The target is the protein component of ribonuclease P.

Target sequence: MKKEHRIKRSDEFSRVFNEGFSVANRQFVIYVLPKEGQDFFRVGLSVSKKIGNAVTRNRVKRLIRTFFQEHEQAISGERDYVIIARKPAADMTYEQVKGSLWHVCKKAKIIQPKVRAHK

Starting binder sequence: SMEELRKKLREFLTEAYKDLLEQFKSEEEKDRFINDLVESYMKRVRNGEMSPDEAIEAAKKKFQ

Here is the predicted structure of the unmutated complex.
């Protein structure tokens, strides 16, 4: 995932958490902060140490980043997103992560209806 | 009791976000992040939007 698409500063994270809206399913919480004039989206990740050791946490982060990279065209821009991975995500495969993130993104209404998936 | 709530929120949120906090460059940045989150919950309790116990449970629920 490109560096400009990652949230890095603490004030940017706190703004998303405090000013954004959130939607959740069993495995993930997604915070959404509208960002007028930002042509693209950015993603920040929060994976609690309670999910597992560093290997597990880094794996979960990588799977989430892969999802957003693969679906960049389908996911709405002009927004900052922060993903909290909840404990049930610890043991998921990528296919399970993808399905769950797709589901929570649809609930958050950030999937662009004009984008069509063709094989 | 409000100071007790603040202390409990700070302790929980610091542990819950420990991985994220390690990515910030300075202790001042870490403190500011945690304080911003804590004050958001404190404001809602002061405004009567939730009880102190409800604020703690709301924070914990995000990580369950």
């Amino acid at each position: 995932m490109k560096k400009e698409h990652r949230i890095k500063r603490s004030d940017e994270f706190s703004r998303v958490f405090n000013e954004g809206f959130s939607v959740a399913n069993r495995q993930f919480v997604i915070y959404v902060l509208p960002k007028e004039g930002q042509d693209f989206f950015r993603v920040g990740l929060s994976v609690s140490k309670k999910i597992g050791n560093a290997v597990t946490r880094n794996r979960v982060k990588r799977l989430i980043r892969t999802f957003f990279q693969e679906h960049e065209q389908a996911i709405s821009g002009e927004r900052d997103y922060v993903i909290i991975a909840r404990k049930p995500a610890a043991d998921m495969t990528y296919e399970q992560v993808k399905g769950s993130l797709w589901h929570v993104c649809k609930k958050a209404k950030i999937i662009q209806p004009k984008v069509r998936a063709h094989k | 009791s409000m100071e007790e709530l603040r202390k409990k929120l700070r302790e929980f949120l610091t542990e819950a976000y420990k991985d994220l906090l390690e990515q910030f460059k300075s202790e001042e940045e870490k403190d500011r992040f945690i304080n911003d989150l804590v004050e958001s919950y404190m404001k809602r309790v002061r405004n009567g939007e939730m009880s102190p116990d409800e604020a703690i449970e709301a924070a914990k629920k995000k990580f369950q």

Every structure here is computed, and every statement about binding is inferred from those structures rather than measured.

What happens when the starting binder takes two mutations, K to P at position 62 and F to L at position 63? K62 rests against the target's Y31, and F63 against its I84. The pair is predicted to improve binding, so this mutant becomes the parent, the design on which further mutations are made. P62 makes a backbone hydrogen bond to Y31, while L63 touches both I84 and the target's F17. Proline may steady the end of the third helix, but this comparison cannot separate the two mutations.

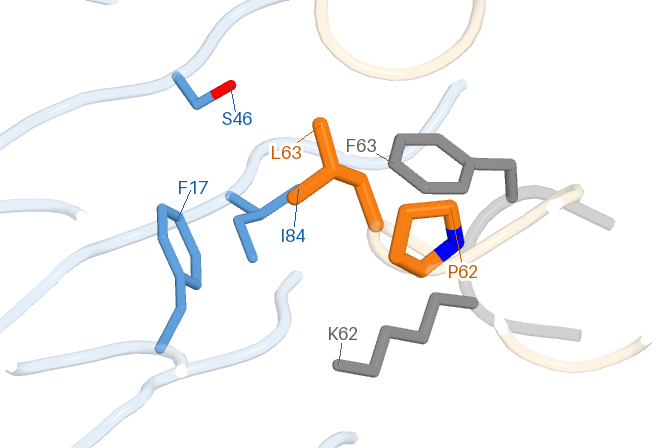
K to P at position 62 and F to L at position 63 near target F17, S46 and I84, with the old binder overlaid on the new pose; old side chains are gray, new ones orange and target residues blue. In every panel, a dashed line is a polar contact in that particular model; the discussion ignores those that don't recur across predictions.

How does the parent respond to Q to F at position 23 with S to N at position 40? Q23 only grazes the target's F13 and L45, and S40 lies against its N18 and hydrogen bonds to it. Predicted affinity is lower, and the parent stays. F23 leans on the target's K8 and F13, while N40 touches N18 without the hydrogen bond. Either larger side chain may fit awkwardly despite making contact.

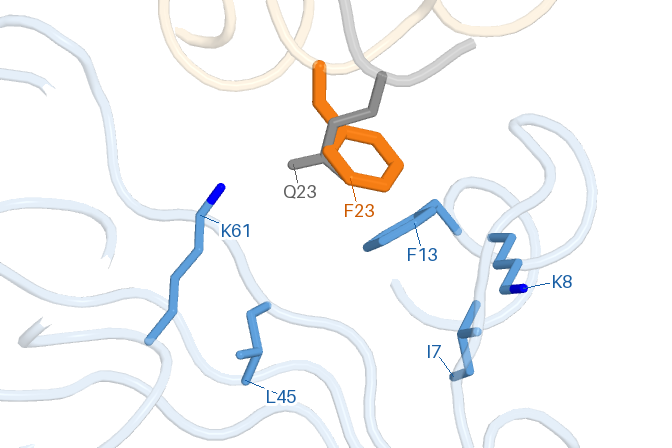
Q to F at position 23, with target K8, F13 and L45.

What follows from E to S at position 29 and L to Y at position 37? In the second helix, E29 makes a backbone hydrogen bond with the target's S10, and L37 sits against its S14. The mutant comes out far behind in the prediction and is dropped. It cannot be placed reliably on the target. Serine may be too short to stay near S10, or tyrosine too bulky for leucine's place.

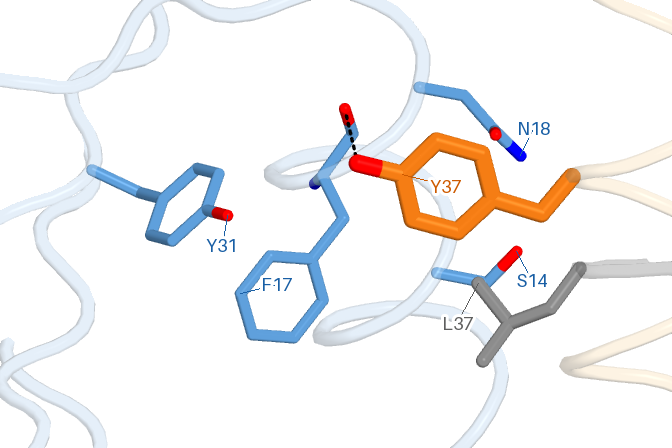
L to Y at position 37, with target S14, F17 and N18.

Consider F to E at position 33 with R to K at position 44: how does this mutant fare? F33 lies across the target's S10, F13, S14 and F17, whereas R44 just brushes its N18. The mutations are expected to hurt badly, and neither is kept. No dependable binding mode emerges. The likelier cause is a charged glutamate facing two aromatic rings, though the lysine is not tested separately.

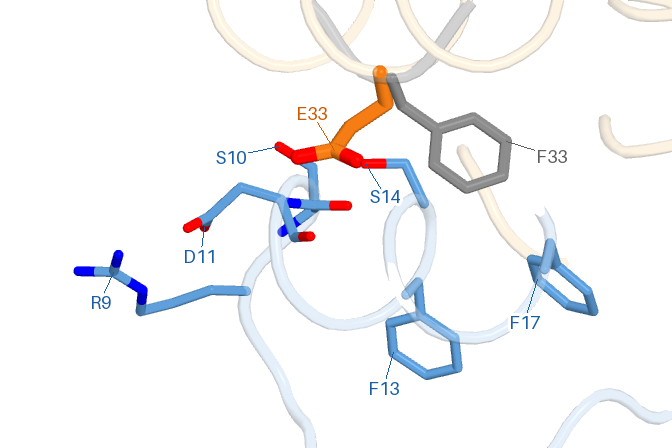
F to E at position 33, overlaid on the parent's pose, with target S10, F13, S14 and F17.

What does Y to E at position 17 do by itself? The binder's Y17, in the first helix, rests on the target's F17. This mutation is predicted to impair binding severely and is discarded. The binder's placement becomes uncertain. Tyrosine probably covers the target's ring with a broad, largely nonpolar face, which a carboxylate that prefers water cannot supply.

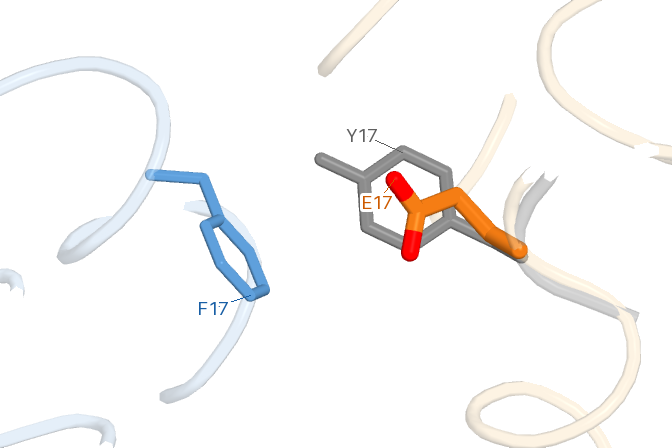
Y to E at position 17, overlaid on the parent's pose, with target F17.

What is the effect of S to A at position 40? The serine touches the target's N18 and forms a hydrogen bond with it. Predicted affinity is about the same, so the parent is retained. Alanine still touches N18 but has no hydroxyl to offer. The hydrogen bond apparently adds little, perhaps because water serves both partners equally well.

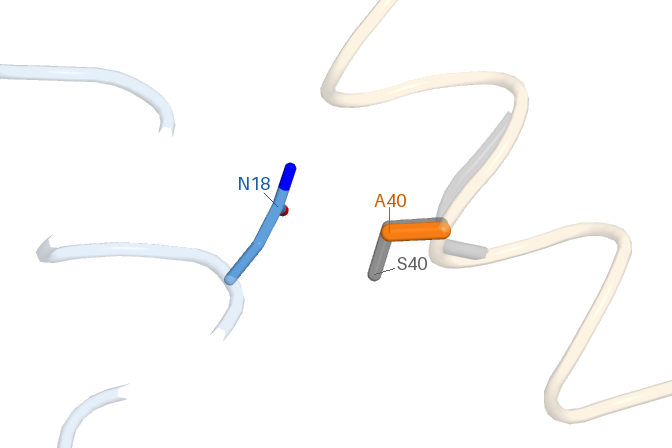
S to A at position 40, with target N18.

And what of S to G at position 40? This replaces the same serine, with its contact and hydrogen bond to the target's N18. The mutant comes out ahead in the prediction and becomes the parent. G40 makes only glancing contact with N18, so the contacts do not explain the gain. Having no side chain here may let the second helix settle more comfortably against the target.

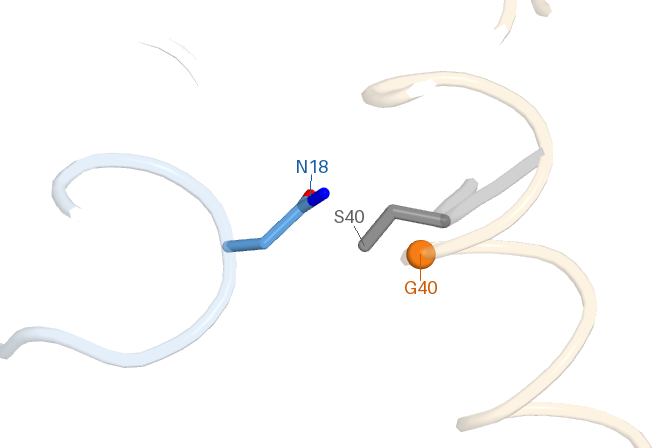
S to G at position 40, with target N18.

How do E to Y at position 29 and F to Y at position 33 work together? E29 touches the target's S10 and hydrogen bonds to its backbone, and F33 covers its S10, F13, S14 and F17. Predicted affinity is much lower, and the parent stands. The prediction offers no trustworthy arrangement of the complex. Y29 gives up the carboxylate that suits a backbone amide, and Y33 brings a hydroxyl to a largely nonpolar contact; either could be responsible.

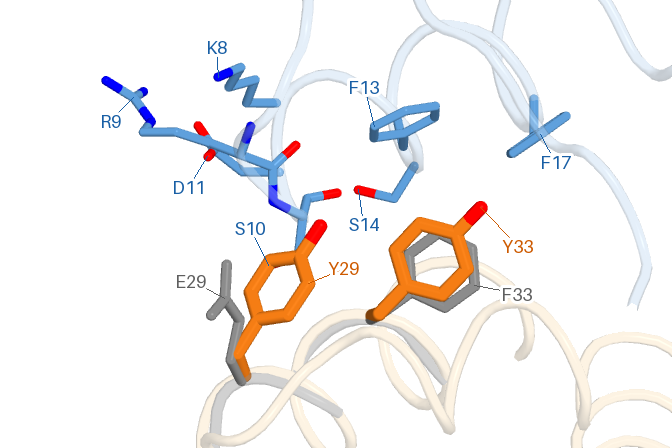
E to Y at position 29 and F to Y at position 33, overlaid on the parent's pose, with target S10, F13, S14 and F17.

What comes of F to L at position 24? F24, in the loop after the first helix, lies against the target's S10 and F13. The mutation is expected to hurt and is not carried forward. L24 keeps S10 but no longer reaches F13, and the binder's E29 loses its hydrogen bond to the S10 backbone. The larger ring seems to bridge the two target residues and help position the neighboring helix.

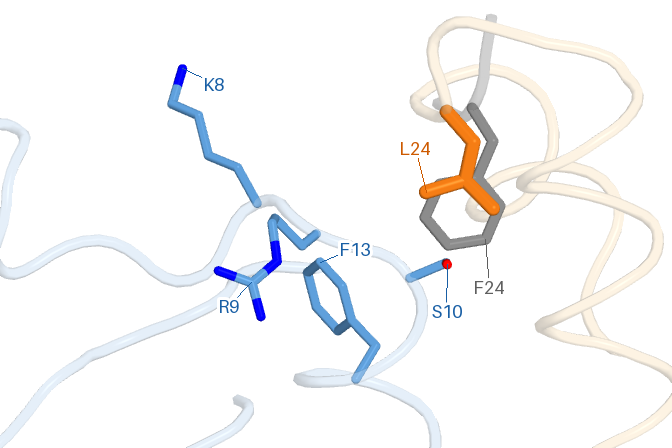
F to L at position 24, with target S10 and F13.

Where do F to N at position 33 and Q to W at position 64 leave the design? F33 meets the target's S10, F13, S14 and F17, while Q64, the binder's last residue, skims its V29 and R86. The pair is predicted to impair binding greatly and is set aside. The model finds no convincing fit. A small, polar asparagine probably covers the aromatic patch poorly, and the tryptophan's own effect is unknown.

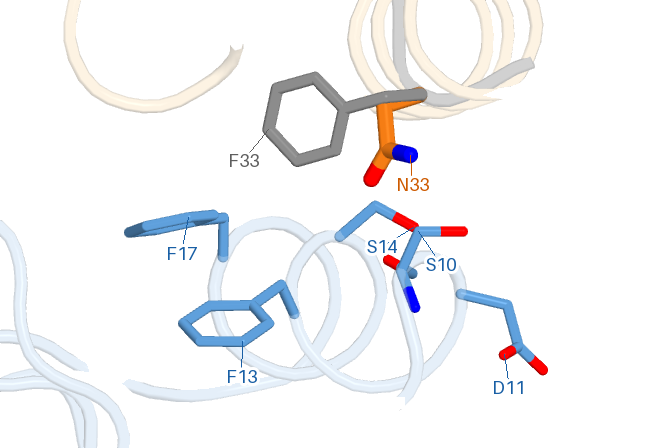
F to N at position 33, with target S10, F13, S14 and F17.

What if Y to L at position 17 accompanies F to L at position 24? Y17 contacts the target's F17, and F24 its S10 and F13. This mutant falls far behind in the prediction, leaving the parent in place. L17 has no consistent contact with the target, L24 keeps only S10, and the binder's E29 lets go of S10. New contacts from the binder's L20 to target S46 and L37 to target F17 do not compensate. The mutation at 24 costs less alone, which suggests that position 17 needs tyrosine's size or shape as well as nonpolar character.

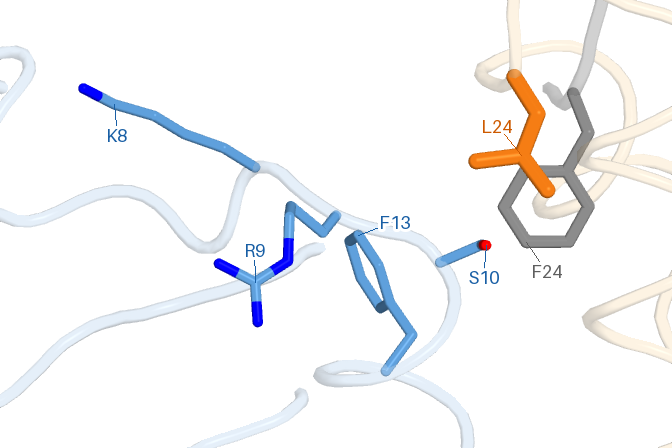
F to L at position 24, with target S10 and F13.

How does the binder take F to K at position 33 with L to N at position 63? F33 spans the target's S10, F13, S14 and F17, and L63 touches its F17 and I84. The mutations are expected to hurt a great deal and are rejected. No well-defined complex is predicted. Both put polar groups against nonpolar target side chains, where they would probably lose water without gaining a partner.

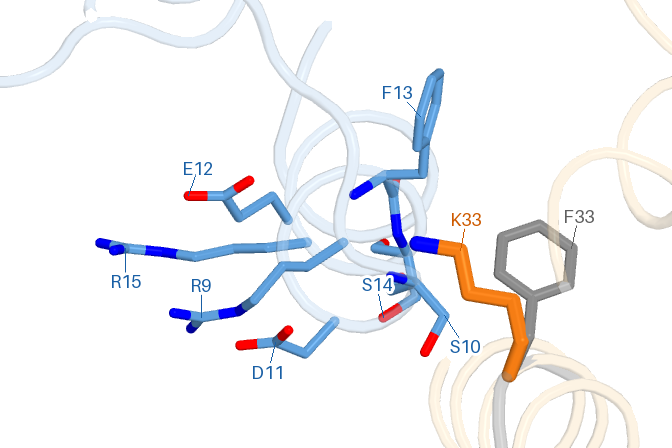
F to K at position 33, overlaid on the parent's pose, with target S10, F13 and S14.

What results from A to S at position 16 and L to F at position 63? A16 has no regular contact with the target, while L63 sits against its F17 and I84. Predicted affinity is higher, and this mutant is the new parent. S16 stays clear of the target, and F63, the starting residue restored, touches I84. The first helix adjusts: the binder's Y17 gains target I84, K18 gains target K49, and D19 trades contacts with target S48 and the K49 backbone for one with V47. That adjustment may underlie the gain, but neither mutation can be credited alone.

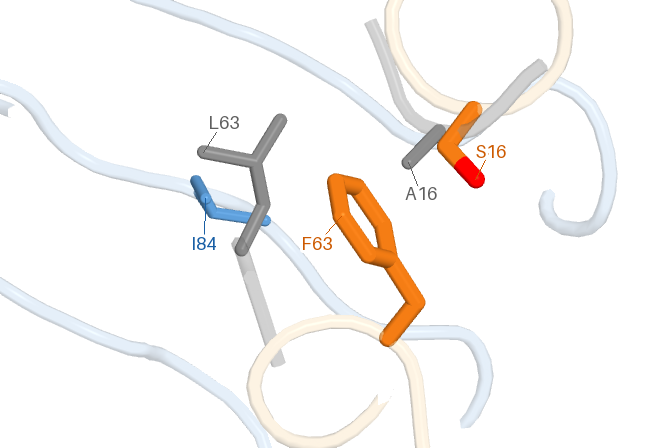
A to S at position 16 and L to F at position 63, with the old binder overlaid on the new pose and target I84 drawn.

What do L to Q at position 37 and F to W at position 63 bring about? L37 lies against the target's S14 and F17, and F63 against its I84. Binding is predicted to be greatly impaired, so the parent is kept. Q37 hydrogen bonds to S14 but leaves F17, and W63 still touches I84. The binder shifts, breaking the contacts of its Y17 with target I84 and K18 with target K49, along with the salt bridge from its D19 to target K61. Lost nonpolar cover at 37 or extra bulk at 63 may be the cause.

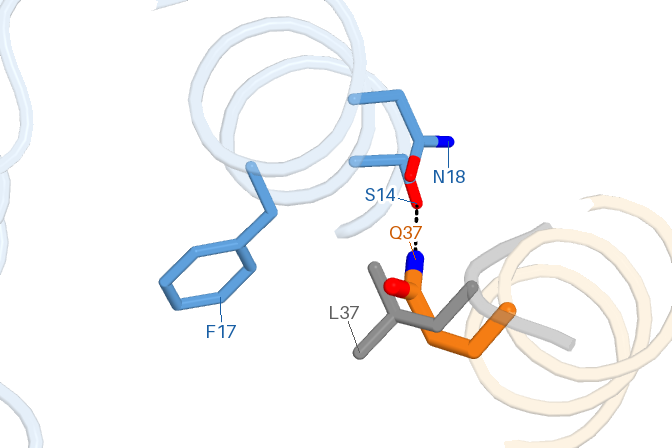
L to Q at position 37, with target S14, F17 and N18.

How does a mutant with L to I at position 20 and F to A at position 33 compare? Both original residues touch the target's F13 and F17; L20 also reaches its S46, and F33 its S10 and S14. Predicted affinity drops sharply, and the mutant is abandoned. I20 now meets the target's I7, F13, G44, L45 and V82, while A33 keeps only S10 and F13. The binder's E15 gains a salt bridge to target K49, but its D19 loses one to target R57. Neither mutated residue touches F17, suggesting that new contacts cannot make up for uncovering this ring.

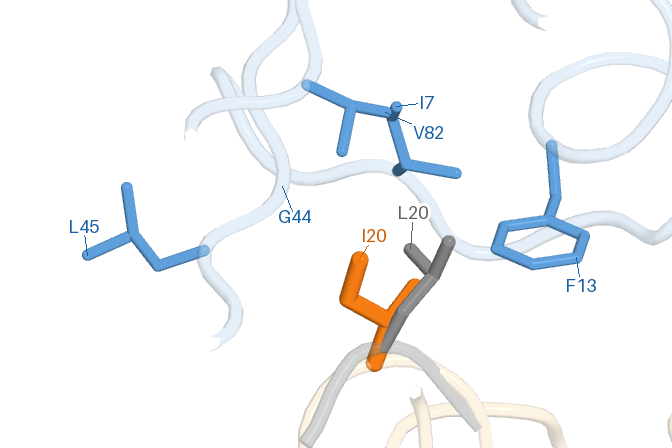
L to I at position 20, with the old binder overlaid on the new pose and target I7, F13, G44, L45 and V82 drawn.

What does K to A at position 18 do? The binder's K18 lies against the target's K49, pairing two positive side chains. Predicted binding is essentially unchanged, and the parent stays. A18 still touches K49. Any repulsion was probably mild, since flexible lysines can turn their charged tips toward water.

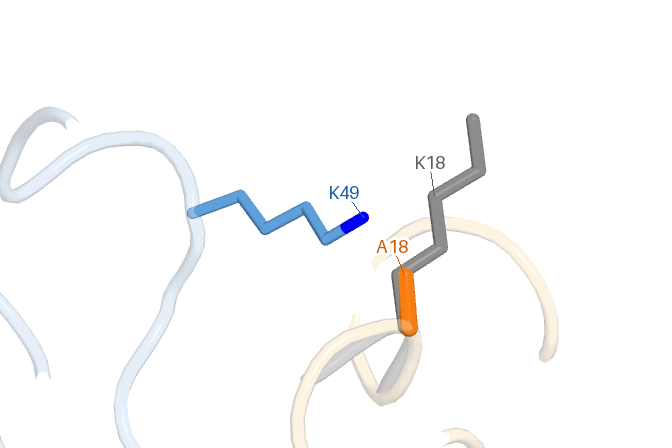
K to A at position 18, with target K49.

What is the outcome of L to K at position 20 with L to N at position 37? L20 touches the target's F13, F17 and S46, and L37 its S14 and F17. The pair is expected to hurt severely and is not adopted. Where the binder would sit is left unresolved. Both leucines border the target's aromatic patch, which likely suits neither a charge nor a polar amide.

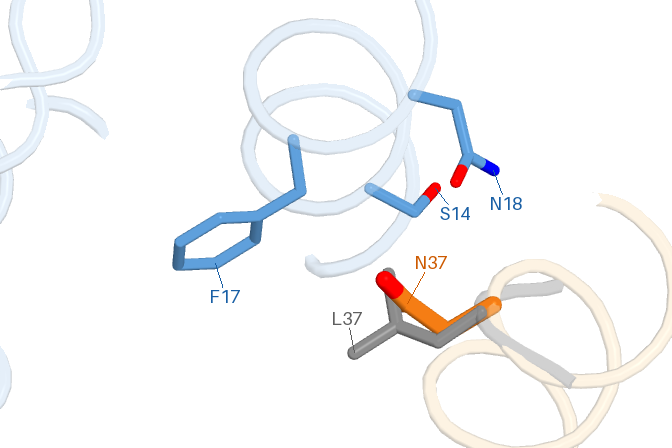
L to N at position 37, overlaid on the parent's pose, with target S14, F17 and N18.

What happens with P to K at position 62, which restores the starting residue? In the parent, P62 makes a backbone hydrogen bond with the target's R86. The mutant comes out behind in the prediction, so proline remains. K62 hydrogen bonds to the target's S22 and rests on its Y31. The binder's Y17 swaps target I84 for S46, and its R44 loses a hydrogen bond to the backbone of target N18. Proline thus appears useful in its own right, perhaps because its rigidity holds the binder's end in position.

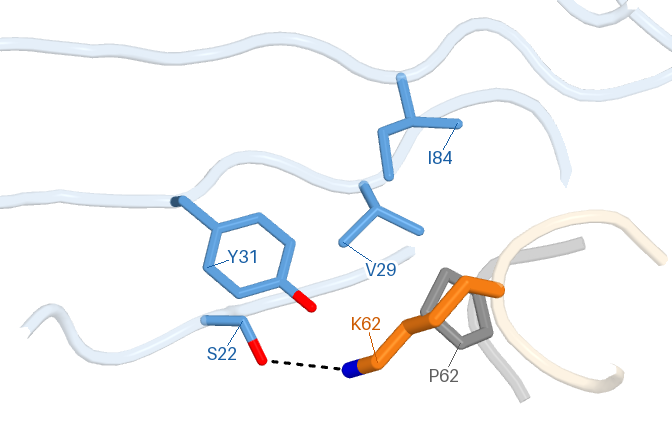
P to K at position 62, with target S22, Y31 and I84.

How does F to Y at position 33 fare alone? The mutation adds a hydroxyl to the ring that covers the target's S10, F13, S14 and F17. Predicted affinity is far lower, and the parent is kept. The mutant has no reliable placement on the target. The site probably lacks room or a partner for the hydroxyl, and this mutation could by itself account for the loss seen when it was paired with Y29.

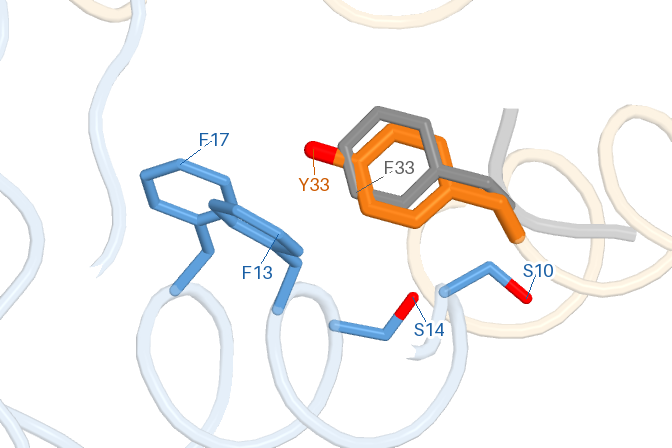
F to Y at position 33, with target S10, F13, S14 and F17.

The best design overall is the current parent, which carries A to S at position 16, S to G at position 40 and K to P at position 62. It comes out far ahead of the starting binder in the prediction, with a confidently modelled interface.

Final binder sequence: SMEELRKKLREFLTESYKDLLEQFKSEEEKDRFINDLVEGYMKRVRNGEMSPDEAIEAAKKPFQ

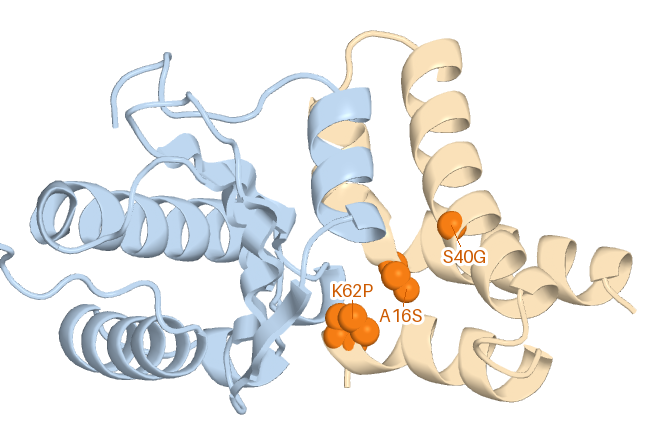
The final complex, with the target pale blue, the binder pale orange and the side chains that differ from the start shown as orange spheres.

For this target, the predictions favor nonpolar cover over its F13 and F17, extending to I84. On the binder, that means phenylalanine at 33 and 24 and tyrosine at 17, each supported by a single mutation. Leucines at 20 and 37 and phenylalanine at 63 complete the surface, though they were changed only in pairs. Glycine is favored at 40 and proline at 62, while position 18 accepts lysine or alanine.

Around this center, the modelled binder uses acidic side chains: D19 pairs with target R57 and K61, E22 with target K49, E29 with the backbone of target S10, and D36 with target S14. None is tested alone, so their individual worth is uncertain. The predictions argue against placing charged or polar groups on the aromatic patch, even a single hydroxyl at 33, against shrinking the rings at 17 and 24, and against trading nonpolar cover for an extra hydrogen bond.